Scientist: The site centres on a methionine in a loop of the target, the biotin carboxyl carrier protein of acetyl-CoA carboxylase from Companilactobacillus.

The target sequence is: MDLSRVEKLVKMMQEADLSHLEIEDDQGHVVLDKNITVASEKVVEQQTFEKQPSQTPNNSINAPFVGTFYVSEQPDKAPLVKPGDKVKAGQLIGIIEAMKMMNEVKSEVDGTIDKILVSNGDTVEYDQPLFTLKD

The starting design, a 70-residue minibinder, is: SLYRELRRIKKKMRLLSKLQKRAERIFKNNKGGKFSEEFEERISKLIFKLQQEFDDEKIEIKKKIKKASQ

This is the structural model for those sequences.
Amino acid sequence: MDLSRVEKLVKMMQEADLSHLEIEDDQGHVVLDKNITVASEKVVEQQTFEKQPSQTPNNSINAPFVGTFYVSEQPDKAPLVKPGDKVKAGQLIGIIEAMKMMNEVKSEVDGTIDKILVSNGDTVEYDQPLFTLKD
Amino acid sequence: SLYRELRRIKKKMRLLSKLQKRAERIFKNNKGGKFSEEFEERISKLIFKLQQEFDDEKIEIKKKIKKASQ
């Protein structure tokens, strides 16, 4: 319902350089001040080897969000994937809980899971490797 | 190009992660209850929805890159 407005708001904030975000409501007021980012433009020049022609997708699947990592959808269920399992792009392979919400971790590529680098209940950061893949 | 699109999505997701951490810090420091629980939930849902949408878009772009590299 509100997703289209939300999408527009975020685009406006990104285009306005996110230097200052102020949200006011009958129930509260929040100011997000970011003063970021001008210095980070150099990072883009760091090459990743992912731009090479068609390499085997044998890298890692990294955390797409910040939060607490879980191996299963429910506490007493088996892990969603194990070492040796084949996965497809878009397949649910883990859960990251943040802000009382459950984000799905999906495989970015087709492949076979090699190792799981984090434990159930570990806090993870953005872009932190979670899984490694075999050839 | 698809690689340029992928870079743009990754940048947006990185910024969104910084916004998430900032929001969590602000809500944790909510001395005197300046923000209602409903307000904090609305902001959190906003961030959550955008994280899902961008991650889904990233995955789709990677699928297209794999197909086009053949």

How do they meet?

Colleague: All structures and outcomes here come from computation, not experiment. That methionine, the target's Met99, touches both binder helices. The first helix also meets the target's Val66, Glu125 and Tyr126, while the second runs past its Met101, Phe65, Lys106 and Glu108.

Scientist: Is there any binding benefit from Phe48Ala, in the binder's second helix?

Colleague: Yes, a predicted benefit. Phenylalanine lies against the target's Met101, Met102 and Asn103. Alanine keeps the Met101 contact, and the binder settles differently, with a backbone hydrogen bond to Asn103. Removing the ring probably lets the helix approach more closely. This variant becomes the current lead.

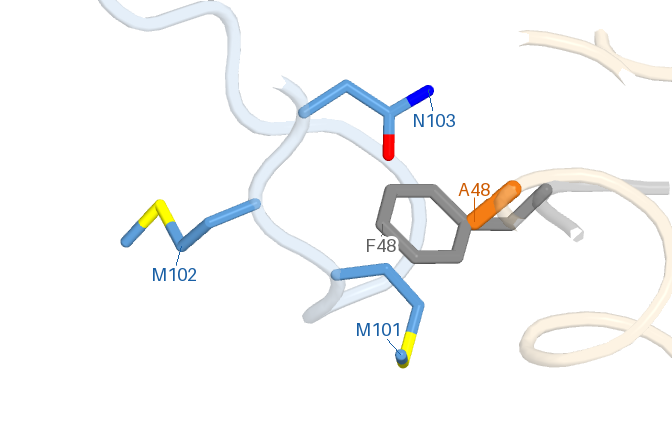
Phe48Ala, with the old side chain gray, the new one orange, and target residues Met101, Met102 and Asn103 blue. In every panel, a dashed line is a polar contact in that particular model; some don't hold up in repeat predictions, and the text doesn't count them.

Scientist: How does a variant with Lys18Ala, Ile26Met and Phe35Tyr compare with the current lead?

Colleague: It is predicted to bind about as well, so the lead stays. In the first helix, position 18 remains free of lasting contacts and Met26 grazes the target's Met13. The loop's Tyr35 still touches target Ala16 and adds a hydrogen bond to its backbone, while binder Ile43 leaves target Met13.

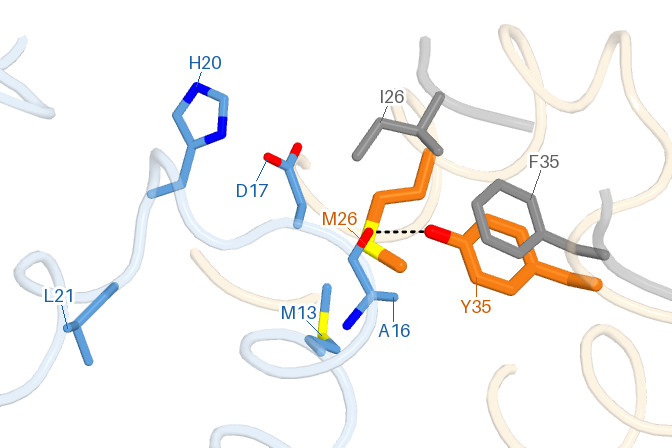
Ile26Met and Phe35Tyr, with target residues including Met13, Ala16 and Asp17.

Scientist: Take Phe35Tyr alone: better binder, worse binder, or equivalent?

Colleague: Equivalent in the prediction, and not kept. This time the tyrosine loses touch with target Ala16 altogether, which suggests that neither the ring contact nor the earlier hydrogen bond matters much.

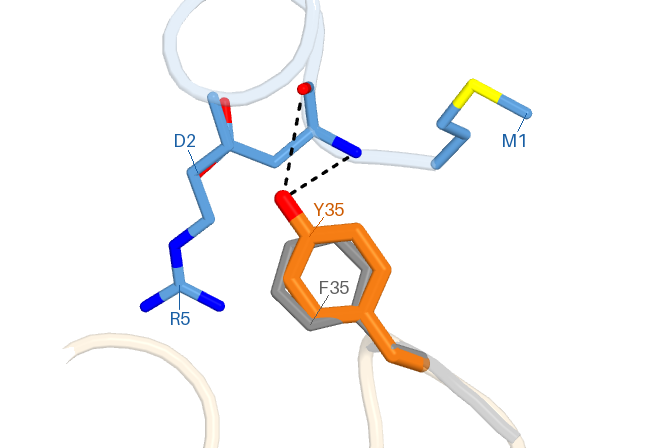
Phe35Tyr, with the old binder laid onto the new pose and target residues Met1, Asp2 and Arg5.

Scientist: Any benefit from Leu46Phe, Gln52Lys and Ile59Lys in the second helix?

Colleague: None. They are a large predicted liability, leaving no reliable bound arrangement. In the lead, Leu46 touches target Leu9, Gln52 hydrogen-bonds to the backbone of target Glu104, and Ile59 rests on target Lys106 and Glu108. This trial cannot separate their effects.

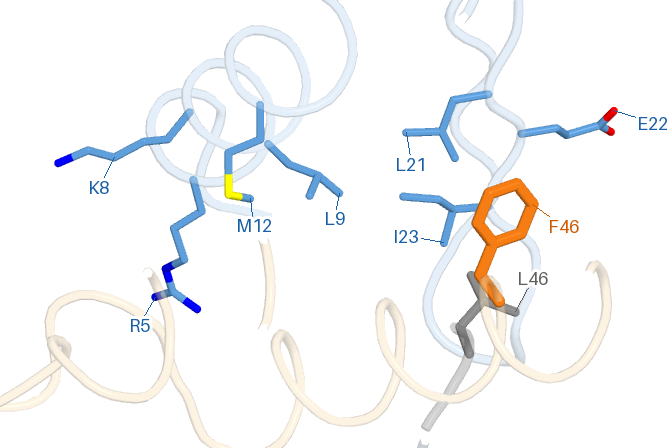
Leu46Phe, with target residues including Leu9, Met12 and Leu21.

Scientist: Describe how Lys62His binds compared with the current lead.

Colleague: It is predicted to bind more weakly. Lys62, late in the second helix, lies against target Glu108 and forms a salt bridge with it. Histidine stays in contact but offers a hydrogen bond instead. Being mostly uncharged, it is probably a poorer partner for the carboxylate.

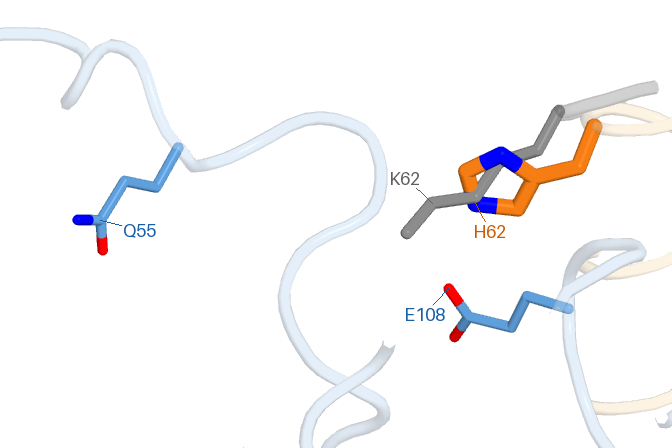
Lys62His, with target residues Gln55 and Glu108.

Scientist: Evaluate Arg25Gly, Phe27His and Ile59Ser: better, worse, or equivalent?

Colleague: Far worse by prediction, and the binder cannot be placed with confidence. Arg25 has no lasting partner in the lead, Phe27 touches target Met99, and Ile59 covers target Lys106 and Glu108. Glycine may loosen the first helix, and the other replacements remove hydrophobic surface, but any of them could be responsible.

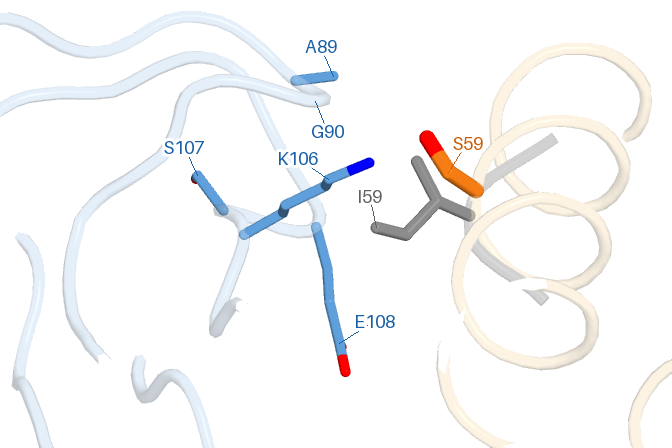
Ile59Ser, with the variant laid onto the earlier pose and target residues including Lys106, Ser107 and Glu108.

Scientist: Does Arg22Lys bring any binding benefit?

Colleague: No predicted benefit, no harm. This first-helix position keeps its charge but loses its contact with target Asp25, and binder Ile43 parts from target Met13. Both contacts seem dispensable. The lead keeps arginine.

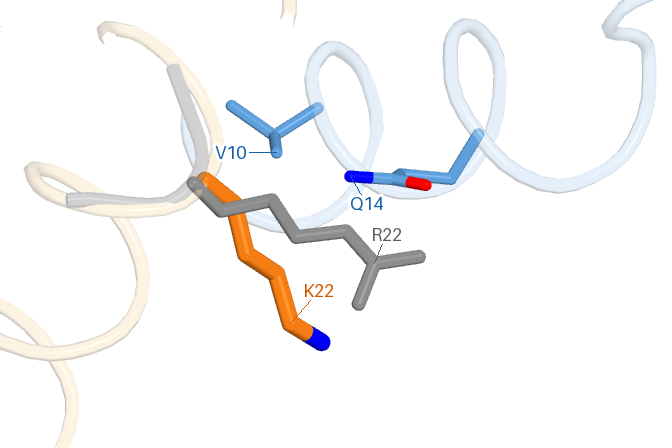
Arg22Lys, with the old binder laid onto the new pose and target residues Val10 and Gln14.

Scientist: How does the variant with Ala23Val, Leu50Ile and Phe54Leu bind?

Colleague: More tightly than the current lead, according to the prediction, so all three join Phe48Ala in a new lead. The contacts don't explain the gain. Val23 only brushes target Met99, where alanine sits against it, and positions 50 and 54 in the second helix have no stable target partner before or after. As the binder moves, its Phe27 leaves target Met99 and its Ile43 leaves target Met13. The helices may fit together differently, but no single replacement can take the credit.

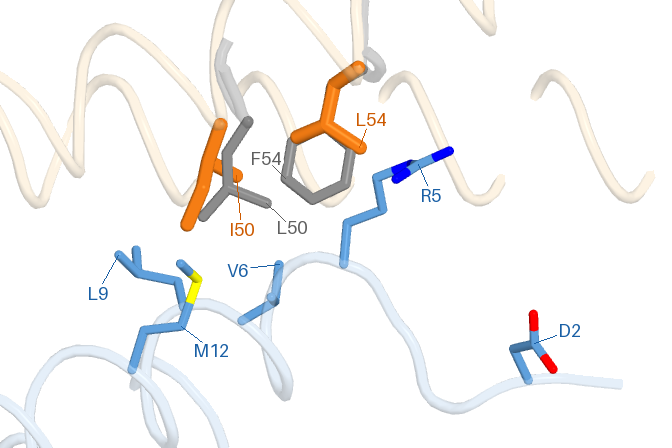
Leu50Ile and Phe54Leu, with target residues including Arg5, Val6 and Leu9.

Scientist: Is Ile50Met better, worse, or equivalent?

Colleague: Equivalent, as modelled. Isoleucine makes no lasting contact, and the longer methionine only just reaches target Leu3, apparently too lightly to matter. Ile50 stays.

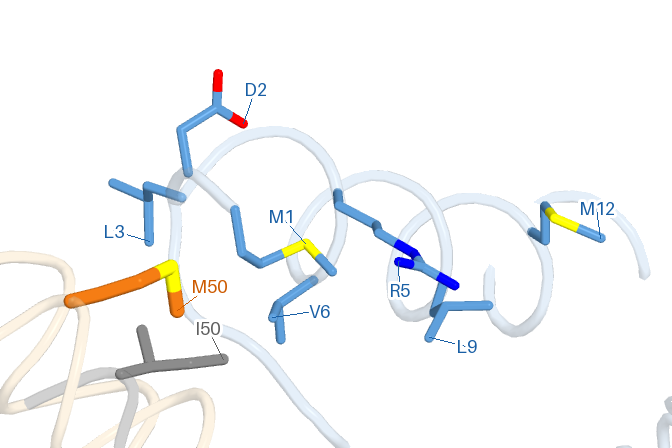
Ile50Met, with target residues including Leu3, Val6 and Leu9.

Scientist: Any binding benefit from Ile26Leu?

Colleague: Neither benefit nor harm is predicted, and the lead is unchanged. Neither side chain engages the target from this first-helix position. Elsewhere, binder Arg22 reaches target Leu32, while binder Gln20 slips off target Met99.

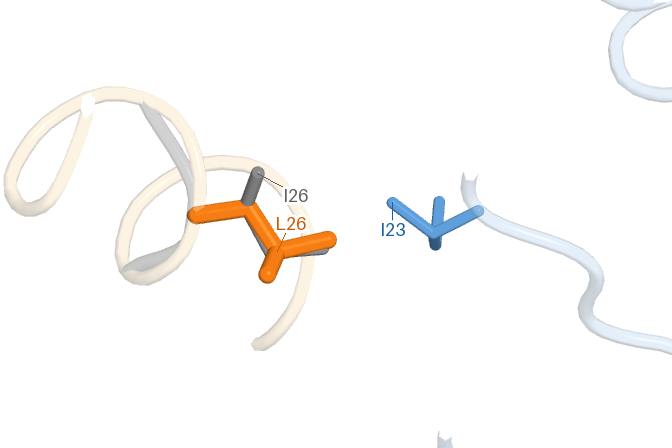
Ile26Leu, with the old binder laid onto the new pose and target residue Ile23.

Scientist: Compare a variant carrying Glu24Val, Ile47Met and Asp55Ile with the current lead.

Colleague: It is expected to bind far more weakly. Positions 24 and 47 still touch target Met99. Ile55 keeps the target's Pro64 and Phe65, adds Asn103, and removes a negative charge near Glu108. Binder Met13 and Leu16 also reach target Phe65, and binder Gln52 hydrogen-bonds to target Asn103. These apparent gains leave the loss unexplained: added contacts need not mean a better design.

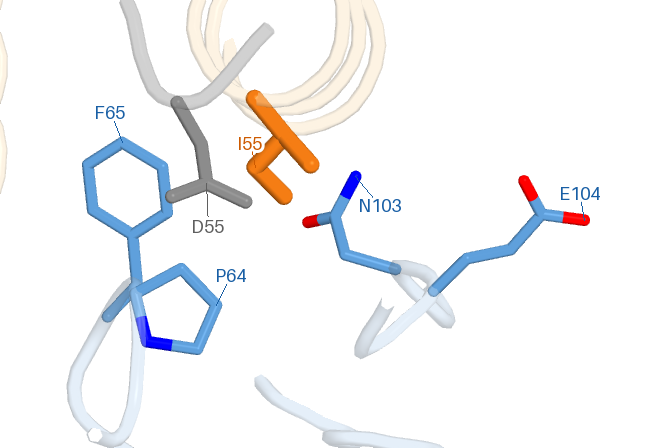
Asp55Ile, with target residues Pro64, Phe65, Asn103 and Glu104.

Scientist: Evaluate Ile59Asn: better binder, worse binder, or equivalent?

Colleague: A far worse binder in the prediction, with no dependable placement on the target. Isoleucine lies across the target's Lys106 and Glu108. Although their tips are charged, their stems are hydrocarbon, which plausibly suits isoleucine better than polar asparagine. This single replacement suggests that lysine and serine here could have contributed to the earlier losses.

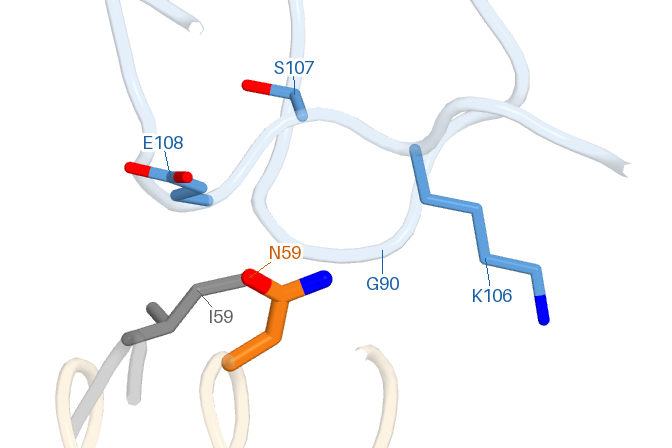
Ile59Asn, with target residues Gly90, Lys106, Ser107 and Glu108.

Scientist: Is anything gained from Ile47Asn?

Colleague: Nothing. It's a severe predicted liability, and the bound arrangement becomes uncertain. From the second helix, Ile47 presses against target Met99. An amide is probably a poor match for that nonpolar side chain, since burying it sacrifices hydrogen bonds to water.

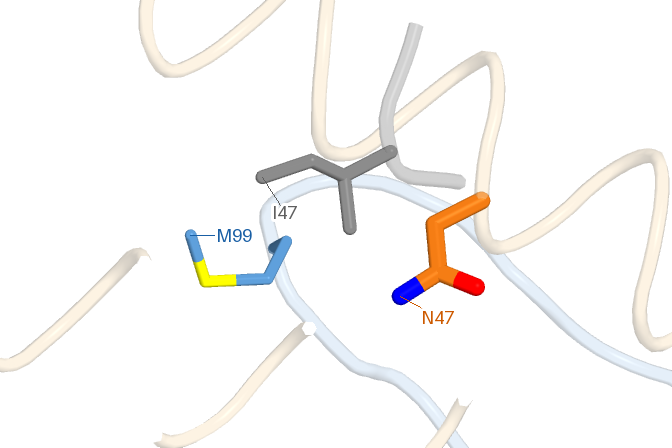
Ile47Asn, with target residue Met99.

Scientist: How does Arg22Phe bind relative to the current lead?

Colleague: More weakly, as computed. Arg22 has no settled partner in this lead, whereas phenylalanine meets target Ile36 and the binder shifts. That contact doesn't account for the decline, though with lysine tolerated earlier, the position may prefer a flexible, charged side chain.

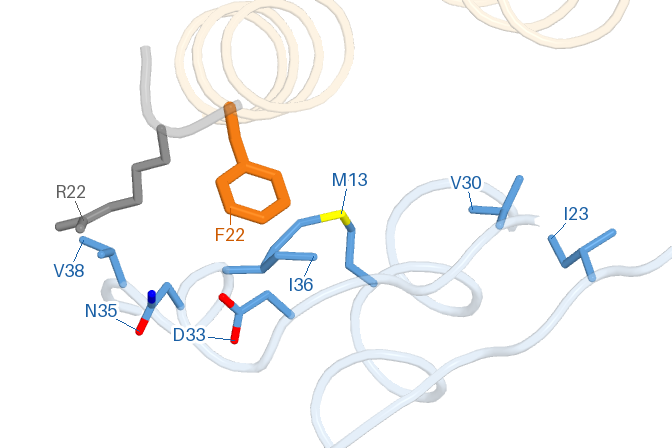
Arg22Phe, with target residues including Val30, Asn35 and Ile36.

Scientist: And Ala48Leu: better, worse, or equivalent?

Colleague: Far worse, the prediction says. Leucine touches the target's Ala98, Met99, Met101 and Asn103, but alanine's backbone hydrogen bond to Asn103 is gone. Although binder Gln20 gains contact with target Val66, the binder's Ser44, Gln52 and Asp55 lose their packing against target Met101, Glu104 and Phe65, respectively. As with the original phenylalanine, bulk here seems to stop the second helix from seating closely.

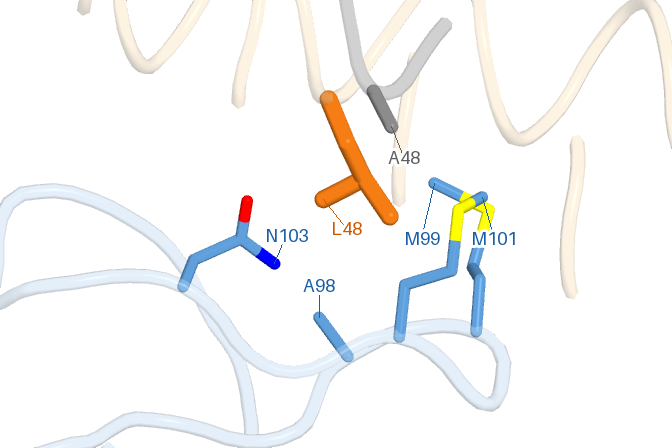
Ala48Leu, with target residues Ala98, Met99, Met101 and Asn103.

Scientist: Any benefit from Leu16Gly, Gln20Ile and Lys58Tyr?

Colleague: None. Predicted binding falls sharply. Ile20 touches the target's Val66 and Met99 but cannot make glutamine's hydrogen bond to the Val66 backbone. Tyr58 leans on target Glu108 without lysine's salt bridge, and position 16, previously free, skims target Gln14. New contacts appear, including a salt bridge from binder Lys10 to target Asp127, but Ala48 loses its bond to target Asn103 and Ile59 leaves target Glu108. Lost polar pairings or a helix weakened by glycine could be the cause.

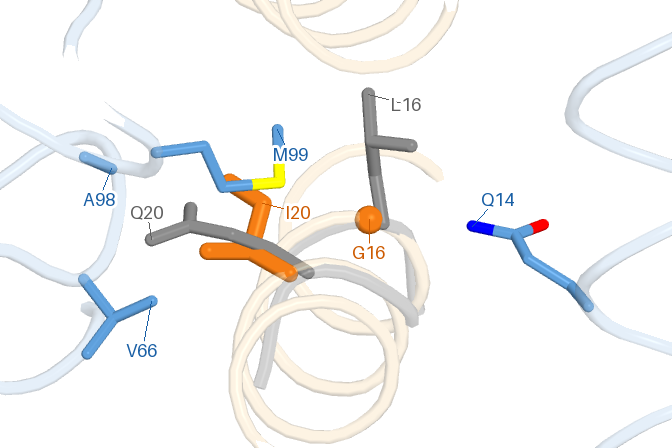
Gln20Ile and Leu16Gly, with the old binder laid onto the new pose and target residues Gln14, Val66, Ala98 and Met99.

Scientist: Describe binding with Met13Val, Leu15Trp and Asp56Glu in the binder.

Colleague: It is predicted to be far weaker than the lead's, with no trustworthy complex. In the lead, binder Met13 rests against target Pro64 and Tyr126, Leu15 grazes target Ile36, and Asp56 forms a salt bridge with target Lys106. Valine may be too short, tryptophan too bulky or glutamate too long; the trial doesn't tell us which.

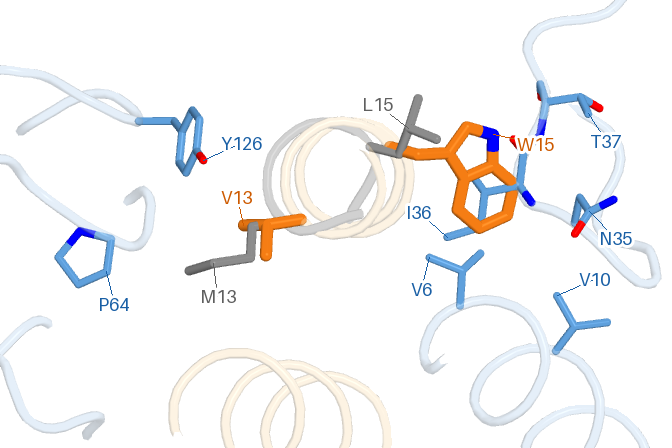
Leu15Trp and Met13Val, with the variant laid onto the earlier pose and target residues including Ile36, Pro64 and Tyr126.

Scientist: Evaluate Arg22Pro, Glu53Asp and Lys66Thr: better, worse, or equivalent?

Colleague: Far worse, as modelled. Positions 22 and 53 hold no target contact either way, while Thr66 gives up lysine's salt bridge with target Asp110. Binder Val23 moves onto target Met99, but Lys21 leaves target Val66 and Ala48 loses its bond to target Asn103. Proline may distort the first helix, though its effect isn't isolated.

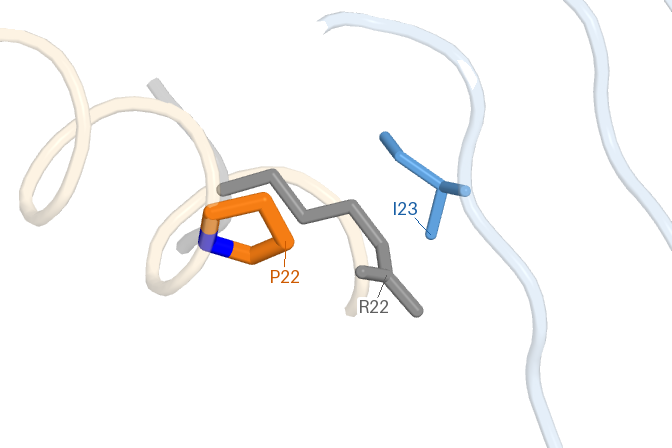
Arg22Pro, with the old binder laid onto the new pose and target residue Ile23.

Scientist: Which design comes out best overall?

Colleague: The one carrying Ala23Val, Phe48Ala, Leu50Ile and Phe54Leu. It is predicted to bind far better than the starting design, and its interface is modelled with confidence.

Its sequence is: SLYRELRRIKKKMRLLSKLQKRVERIFKNNKGGKFSEEFEERISKLIAKIQQELDDEKIEIKKKIKKASQ

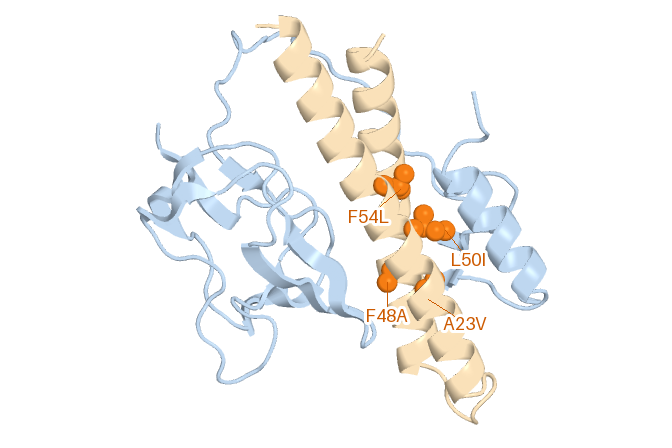
The final complex, with the target pale blue, the binder pale orange, and side chains that differ from the start as orange spheres.

Scientist: So what does this target want from a binder?

Colleague: The predictions favor a second helix with hydrophobic side chains at 47, against target Met99, and at 59, across target Lys106 and Glu108. They favor a small residue at 48, where alanine allows a backbone hydrogen bond to target Asn103, and a positive charge at 62, facing target Glu108. Single replacements support each of these.

With less certainty, they favor keeping the binder's Met13 against target Pro64 and Tyr126, its Gln20 bonded to the backbone of target Val66, and its Asp56, Lys58 and Lys66 paired with target Lys106, Glu108 and Asp110, respectively. Binder Val23, Ile50 and Leu54 help as a group, while positions 26, 35 and 50 tolerate the similar side chains tried.

The changes to avoid, on these predictions, are polar residues at 47 or 59, bulk at 48, loss of the charge at 62, phenylalanine at 22, and probably glycine or proline within the first helix.